The target is the putative HNH nuclease YajD from Bacillota, possibly just one domain of it.

Target sequence: MARHPEVYKNKQWEPARQFVIIRANGLCEECHAKGIIKPGKEVDHIIELTDANKHDWNIAYNPENLQYLCTDCHNHKSGRSTGLQDFLIPPISQEGS

Starting antibody Fv, numbered sequentially along each chain: VH: QVQLVQSGAEVKKPGSSVKVSCKASGGTFNFYPVSWVRQAPGQGLEWMGWISSIFGKTNYAQKFQGRVIITADESSNTAYMELNSLKSEDTAVYYCAKRDYKFEYINGKRSIKIKEIWGQGTMVTVSS VL: DIVLTQTPLSLPVSLGDQASISCRSSQSLSSPNSFISLHWYLQKPGQSPKLLIYKTSNRASGVPDRFSGSGSGTDFTLKISRVEAEDLGVYFCSQNYFFGPVTFGAGTKLELK

A model of the two together, with the target as the first chain:
């Protein structure tokens, strides 16, 4: 399910996508970083699109904000918390040391 | 090994135009942007614009908007810069430059390595 | 538009000196969601400029480790730990992002005393 479908319908999307796939040599870039050779499948935004940033070409179409991922890496990213962890409640308590 | 070879020096009269070529060998032109930068004698570097053929996009410095036209011919791996309505202050060396981005992965972390190649420069002299 | 201000404009040195060149940007280059990058070039007499440092602190291929770059926000510095004769010339800082304009500083001439 694509969020922000207007980004992907813009004529700049396919050139940006091709740039990233060609630079990745068709491989999942996260797997490759771990020394694993695995075909990529989807071009993914590193900084996620939002209503506020989706019209900024340096977010939406900048190859530096794009990566080529296999399905497993893409799904794993979708399950990550944004920002390091859920500081569900700001840690106000602190152990004295 | 990628090289950028520019056309030869030109002497022009005020009011005329010049078109400088920049041919790439050993790599593709359309994948990364090609920039044009000039340098008047004894002066600093002044960016004029760039073209990205893969994105179908040009960007011109405001100072040159309306006077500069940057194009590319993908079949010959050649970029061109045309400057119109020449004035004596347009006397300069004109450079093309191309970046190449290489993404490396070290210890699970993406790193971007930039290589940049400049043409030899083209002297354009505008005198009456 | 981003303006880059280099200081000093001329830096006389003796060989073996440490040299330090400053580049100040009119706008922060460290904004969130910003891909604006700061680079350094060296131009020797009669030659095309050469990329020296990219993205603040990364040395380009073949650049000796006596060159280092640092900075964030609006303030960036290039350092040469021990100046050699081949280091003489004009140093330019530059900024850009992928789809944006390119800006150069006015240059710093590194020259013998």
């Amino acid at each position: 399910m694509a969020r922000h479908p207007e980004v992907y319908k813009n004529k700049q999307w396919e050139p940006a996508r091709q740039f990233v796939i060609i630079r990745a040599n068709g491989l999942c870039e996260e797997c490759h970083a771990k020394g694993i050779i695995k075909p990529g499948k989807e071009v993914d935004h590193i900084i996620e699109l939002t209503d506020a940033n989706k019209h900024d070409w340096n977010i939406a179409y900048n190859p530096e904000n794009l990566q080529y991922l296999c399905t497993d890496c893409h799904n794993h990213k979708s399950g990550r918390s944004t920002g390091l962890q859920d500081f569900l409640i700001p840690p106000i308590s602190q152990e004295g040391s | 090994q990628v090289q950028l070879v520019q056309s030869g020096a030109e002497v022009k009269k005020p009011g005329s135009s010049v078109k400088v070529s920049c041919k790439a060998s050993g790599g593709t032109f359309n994948f990364y942007p090609v920039s044009w930068v000039r340098q008047a004698p004894g002066q600093g570097l002044e960016w004029m614009g760039w073209i990205s053929s893969i994105f179908g996009k040009t960007n011109y410095a405001q100072k040159f908007q309306g006077r500069v036209i940057i194009t590319a011919d993908e079949s010959s791996n050649t970029a061109y810069m045309e400057l119109n309505s020449l004035k004596s202050e347009d006397t300069a060396v004109y450079y093309c430059a191309k970046r190449d981005y290489k993404f490396e992965y070290i210890n699970g972390k993406r790193s971007i390595k930039i290589k940049e190649i400049w043409g030899q420069g083209t002297m354009v002299t505008v005198s009456s | 538009d981003i303006v880059l201000t280099q200081t000093p404009l001329s830096l006389p040195v003796s060989l073996g000196d440490q040299a330090s060149i400053s580049c100040r940007s009119s706008q922060s280059l460290s904004s969130p969601n910003s891909f604006i990058s700061l680079h350094w070039y060296l131009q020797k007499p009669g030659q095309s400029p050469k990329l020296l440092i990219y993205k603040t602190s990364n040395r380009a291929s073949g650049v000796p480790d006596r060159f280092s770059g640092s900075g964030s926000g609006t303030d960036f510095t290039l350092k040469i730990s021990r100046v050699e004769a081949e280091d003489l010339g004009v140093y330019f800082c530059s900024q850009n992002y992928f789809f944006g304009p390119v800006t150069f500083g006015a240059g710093t001439k590194l020259e013998l005393k």

All structures and binding outcomes here are computed predictions, and none has been measured.

The first trial is VL Phe35Leu, in CDR-L1. The phenylalanine rests against target Ile47, Ile59, Glu64 and Asn65. Compared with the parent (the best design so far, here the starting Fv), the variant is predicted to bind more weakly. It has no reliable docked position, so there are no new contacts to read. Leucine is still hydrophobic, but it may cover this patch less well than a flat ring.

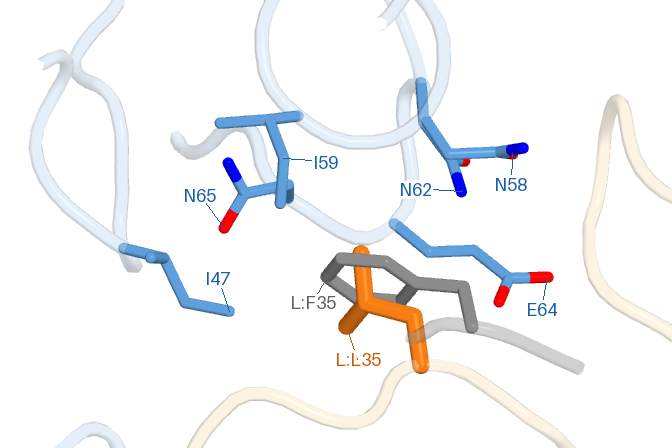
VL Phe35Leu near target Ile47, Ile59, Glu64 and Asn65, with the old side chain gray, the new one orange and target residues blue. Each close-up shows one of several predicted models, with close polar atoms joined by dashes; the text goes by what most predictions agree on, which may be fewer bonds.

VL Phe35Tyr adds a hydroxyl to that same ring. If this mutation is made, the binder is expected to bind much worse, and again it cannot be placed with confidence. One possibility is that the hydroxyl lacks room or a hydrogen-bonding partner beside the target's isoleucines.

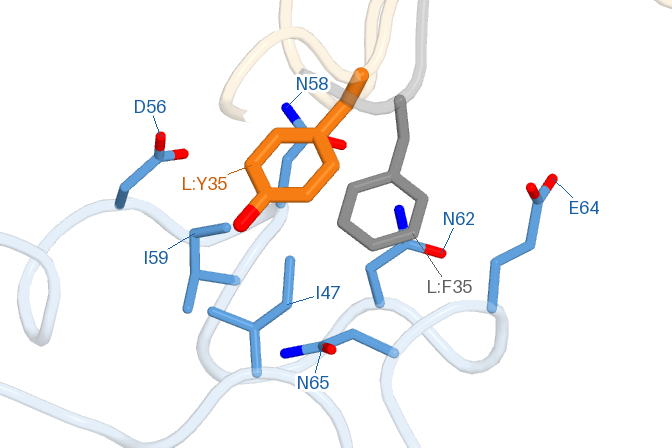
VL Phe35Tyr laid onto the parent's pose, with target Ile47, Ile59, Glu64 and Asn65.

VL Phe35Trp puts a larger, fused ring system in place of the phenylalanine. The predicted effect on binding is neutral, and the parent stays. The Fv docks differently, though: tryptophan lies against target Trp57, Tyr61, Asn62 and Pro63 and hydrogen-bonds to Asn58. It seems to make up for the original patch by finding another, so this is no evidence that it fits where phenylalanine does.

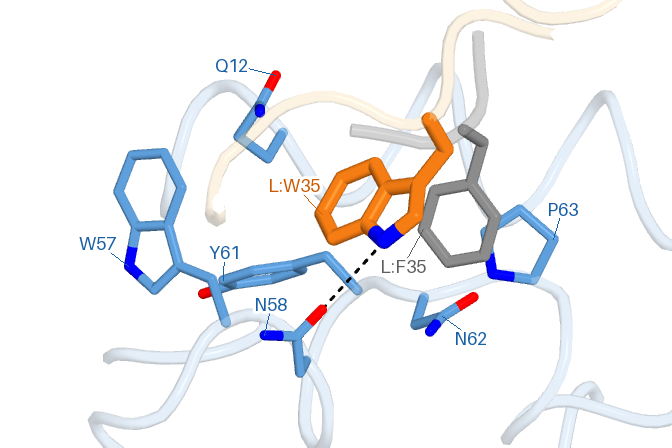
VL Phe35Trp with the parent laid onto the new pose, beside target Trp57, Asn58, Tyr61, Asn62 and Pro63.

VL Phe35Gly removes the side chain that meets target Ile47 and Ile59 altogether. This weakens predicted binding sharply, and no dependable binding mode emerges. Glycine offers no side chain to bury and may also loosen CDR-L1.

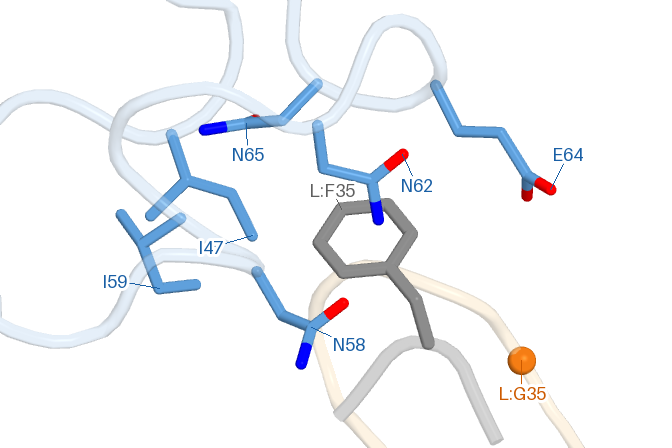
VL Phe35Gly laid onto the parent's pose, with target Ile47, Ile59, Glu64 and Asn65.

Next is VH Tyr105His, in CDR-H3, where tyrosine hydrogen-bonds to target Glu29 and lies against both it and Ala33. The predicted call: worse. The variant's placement is uncertain. Histidine can also donate a hydrogen bond, but it is shorter and more polar, so it may struggle to reach the glutamate while covering the alanine.

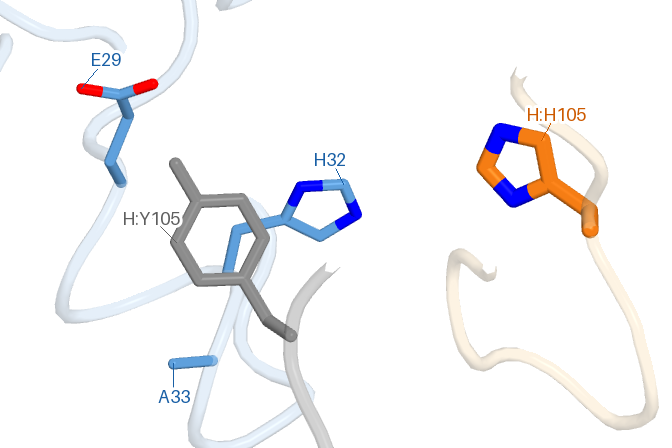
VH Tyr105His laid onto the parent's pose, with target Glu29, His32 and Ala33.

VH Phe55Ile changes a CDR-H2 ring that contacts target Pro15, Ala16, Phe19 and Pro63. Variant and parent are predicted to bind about equally, so the parent is kept. Isoleucine meets target Gln18 and Ile22 instead, in a different docking arrangement. Another contact along the same helix may compensate for the lost ring.

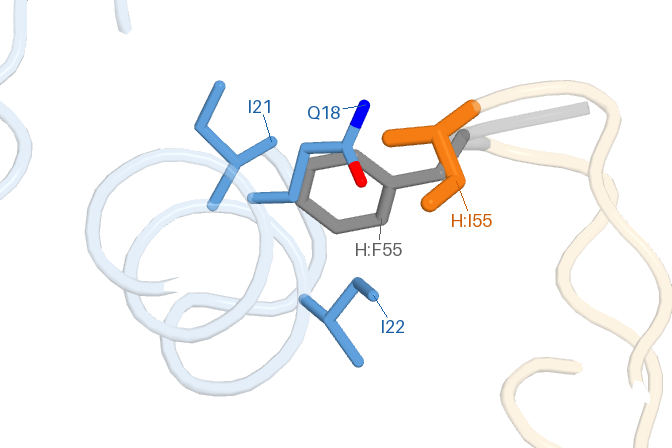
VH Phe55Ile with the parent laid onto the new pose, beside target Gln18, Ile21 and Ile22.

VH Ile112Leu moves the branch point of a CDR-H3 side chain that leans on target Glu64. With this mutation, the Fv should bind about as well according to the prediction, and it is not carried forward. Leucine makes no lasting contact, while VH Tyr101 picks up target Phe19. Either the isoleucine's contact is worth little or the new one offsets it.

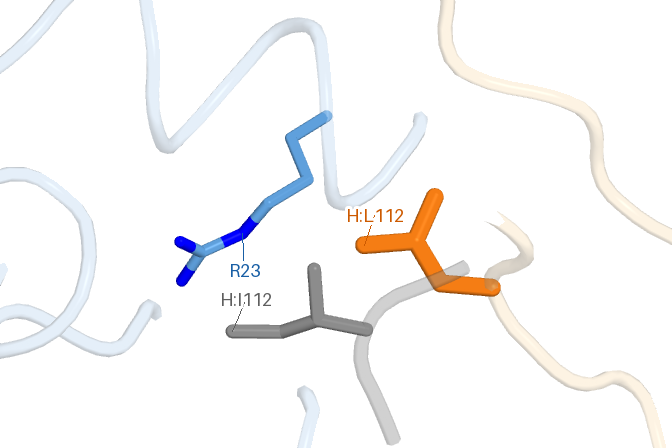
VH Ile112Leu with the parent laid onto the new pose, and target Arg23.

VL Tyr97Leu replaces a CDR-L3 tyrosine that sits against target Asn58. The computed effect is favorable, and this variant becomes the parent. Leucine touches the same asparagine, so the contacts alone don't explain the gain. Tyrosine makes no hydrogen bond to the target here, and a more compact side chain may simply settle in more easily.

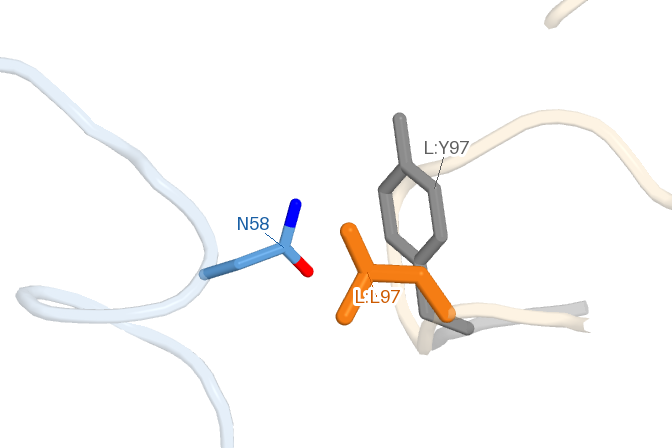
VL Tyr97Leu beside target Asn58.

On that background comes VH Phe31Pro, in CDR-H1, where phenylalanine contacts target Phe19 and Ile22. The mutation strengthens predicted binding, and the new parent carries both it and VL Leu97. Proline keeps those partners and adds target Arg23, while VH Ile54 gains contact with target Phe19. VH Arg110 no longer sits close to the like charge of target Arg23, though VL Phe99 loses a contact with target Asn62. A compact, rigid ring plausibly lets the loop fit the helix better, and the eased repulsion may help too.

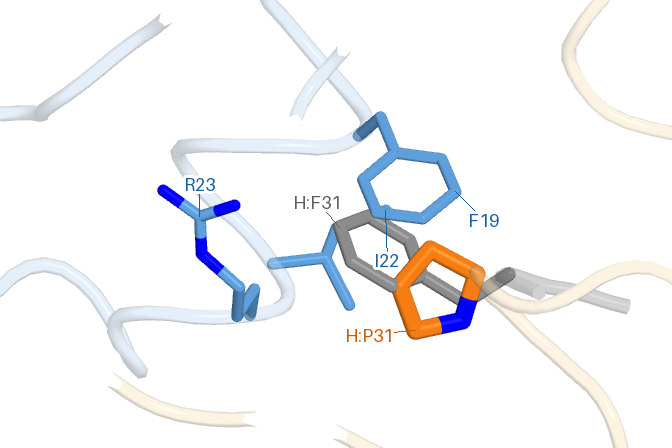
VH Phe31Pro with the preceding parent laid onto the new pose, beside target Phe19, Ile22 and Arg23.

VH Ile54Met alters the CDR-H2 residue that now lies against target Pro15 and Phe19. Set against the parent, the variant has about the same predicted binding, so isoleucine stays. The Fv shifts somewhat, but methionine reaches the same partners. This nonpolar surface appears to accept either a branched or a flexible hydrophobic side chain.

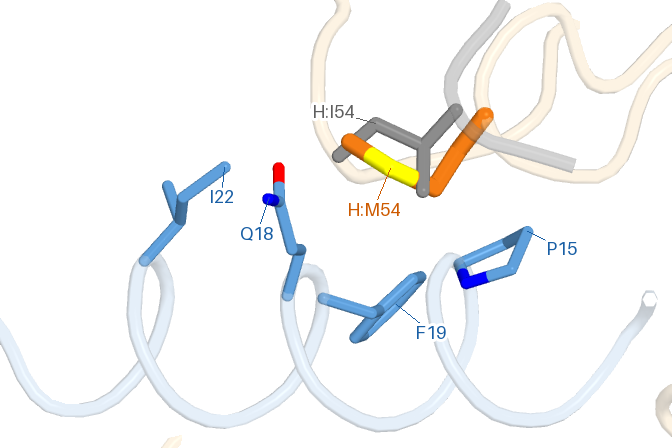
VH Ile54Met beside target Pro15, Gln18, Phe19 and Ile22.

VL Phe98Trp enlarges the CDR-L3 ring that sits among target Phe19, Asn62 and Pro63. Make this change and the Fv is predicted to bind far worse. Tryptophan keeps the same neighbors, but the pose moves. The likely reading is that the space between the target's helix and loop suits phenylalanine, and extra bulk nudges the rest of the interface out of place.

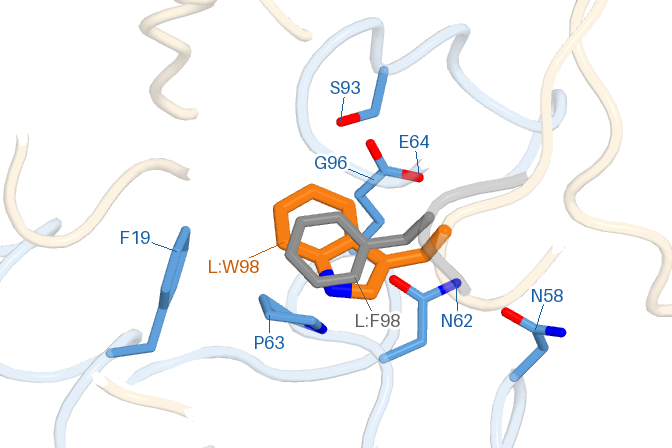
VL Phe98Trp with the parent laid onto the new pose, beside target Phe19, Asn58, Asn62, Pro63 and Glu64.

VL Phe35Gln returns to the ring on target Ile47, Ile59, Glu64 and Asn65, this time with an amide. The predicted effect is strongly unfavorable, with no trustworthy docked structure. Glutamine could in principle hydrogen-bond to the polar part of this patch, but that apparently cannot replace the ring's contact with the isoleucines.

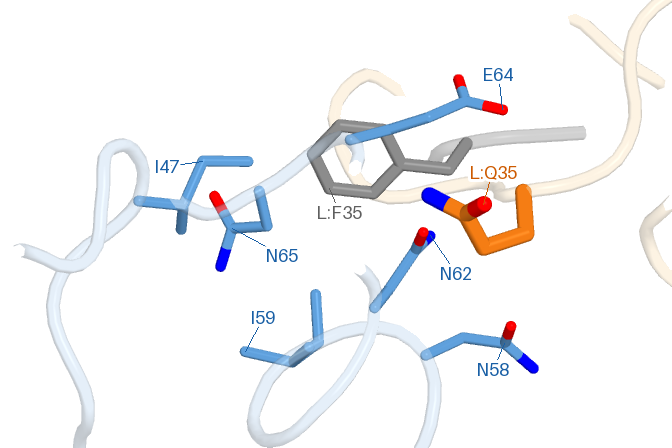
VL Phe35Gln laid onto the parent's pose, with target Ile47, Ile59, Glu64 and Asn65.

VH Pro31Gly takes away the ring that contacts target Phe19, Ile22 and Arg23. Predicted binding drops steeply. The Fv shifts, and glycine has no consistent contact with the target. Being smaller than phenylalanine is evidently not enough: proline probably helps by supplying both nonpolar surface and a constrained backbone, and glycine supplies neither.

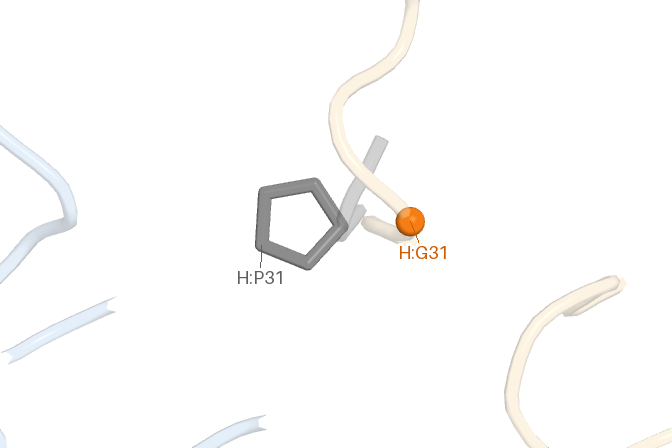
VH Pro31Gly with the parent laid onto the new pose, and no target residue near enough to draw.

VL Ser37Thr adds a methyl group to a CDR-L1 residue that only grazes target Glu64. The predicted call: no real difference, so serine stays. In a shifted pose, threonine holds no contact with the target. The salt bridge from VL Lys55 to target Glu64 is lost, while VL Phe99 regains target Asn62. These changes may cancel, or neither may count for much.

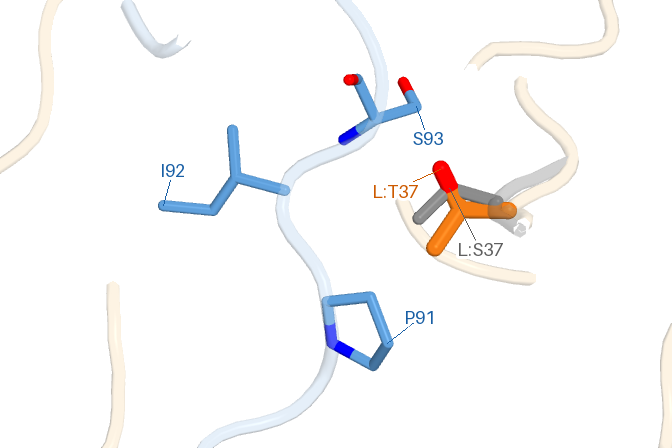
VL Ser37Thr with the parent laid onto the new pose, beside target Pro91, Ile92 and Ser93.

VH Tyr101Asn swaps out a CDR-H3 ring that in this parent touches target Phe19, Arg23, Pro63 and Glu64. The two designs come out about level in predicted binding, and tyrosine is retained. The pose adjusts and asparagine hydrogen-bonds to target Glu64. That bond may make up for the lost packing, and it shows that a well-connected residue need not be irreplaceable.

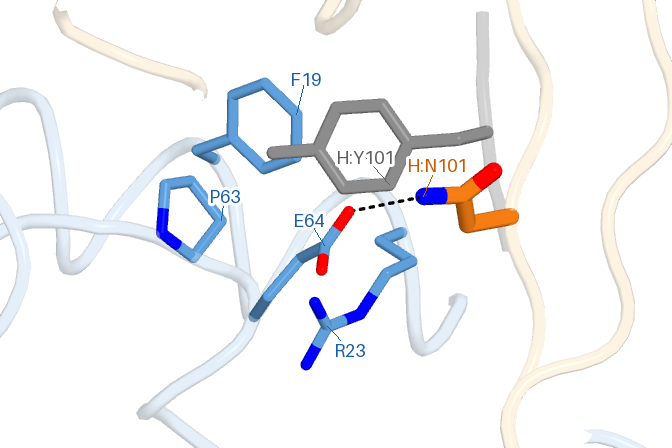
VH Tyr101Asn beside target Phe19, Arg23, Pro63 and Glu64.

VL Phe35Ser puts a small polar side chain where the ring meets target Ile47, Ile59, Glu64 and Asn65. With it, the Fv is expected to bind worse. The pose moves, serine finds no stable partner, and VH Lys57 loses contact with target Trp57. Losing the ring thus seems to be felt across both chains. The contacts don't explain why serine and leucine cost less than tyrosine, glutamine or glycine.

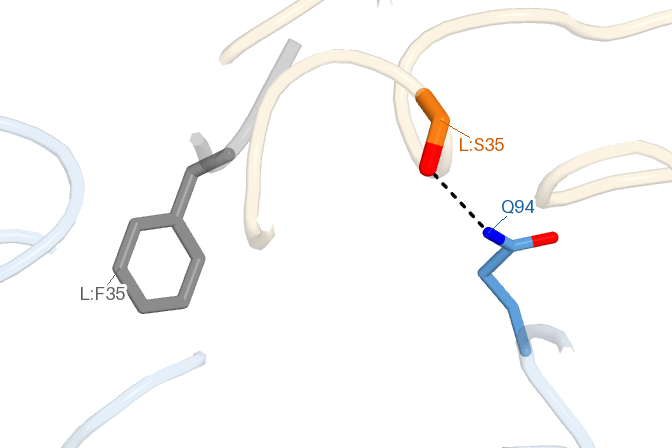
VL Phe35Ser with the parent laid onto the new pose, and target Gln94.

The best design overall carries VL Tyr97Leu and VH Phe31Pro. It is predicted to bind far better than the starting Fv, with moderate confidence in the modelled interface.

Final sequence: VH: QVQLVQSGAEVKKPGSSVKVSCKASGGTFNPYPVSWVRQAPGQGLEWMGWISSIFGKTNYAQKFQGRVIITADESSNTAYMELNSLKSEDTAVYYCAKRDYKFEYINGKRSIKIKEIWGQGTMVTVSS VL: DIVLTQTPLSLPVSLGDQASISCRSSQSLSSPNSFISLHWYLQKPGQSPKLLIYKTSNRASGVPDRFSGSGSGTDFTLKISRVEAEDLGVYFCSQNLFFGPVTFGAGTKLELK

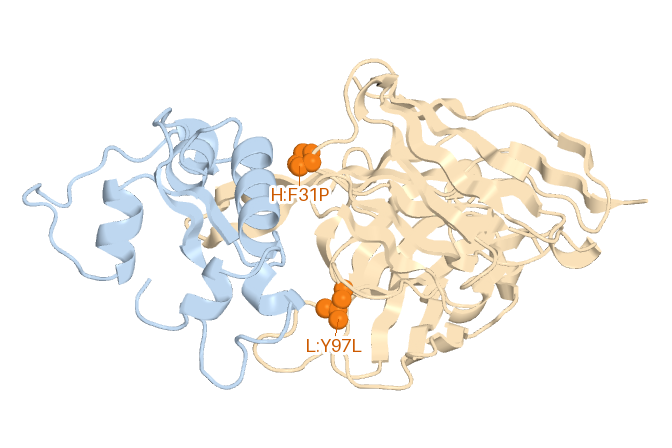
The whole final complex, with the target pale blue, the Fv pale orange and the side chains from VH Phe31Pro and VL Tyr97Leu as orange spheres.

For this target, the predictions favor closely fitted nonpolar side chains on the helix around its Phe19 and on the neighboring surface formed by its Ile47 and the stretch from Trp57 to Asn65. They favor phenylalanine at VL 35, against the target's isoleucines. Smaller or polar replacements lose ground, as does tyrosine, and tryptophan only draws level by docking differently. VL 98 also prefers phenylalanine to the bulkier tryptophan. Compact hydrophobic residues beat the original aromatics at VL 97, with leucine against target Asn58, and at VH 31, with proline against the helix, but glycine at VH 31 is one to avoid.

At VH 105, tyrosine is favored over histidine, probably for its reach to a target glutamate, which is Glu29 at the start and Glu30 in the final model. There is more latitude at VH 54, 55, 101 and 112 and at VL 37, where the mutations tried leave predicted binding about level, often with a change of pose. Keeping positive charge away from target Arg23 may also help, although no trial isolates that effect.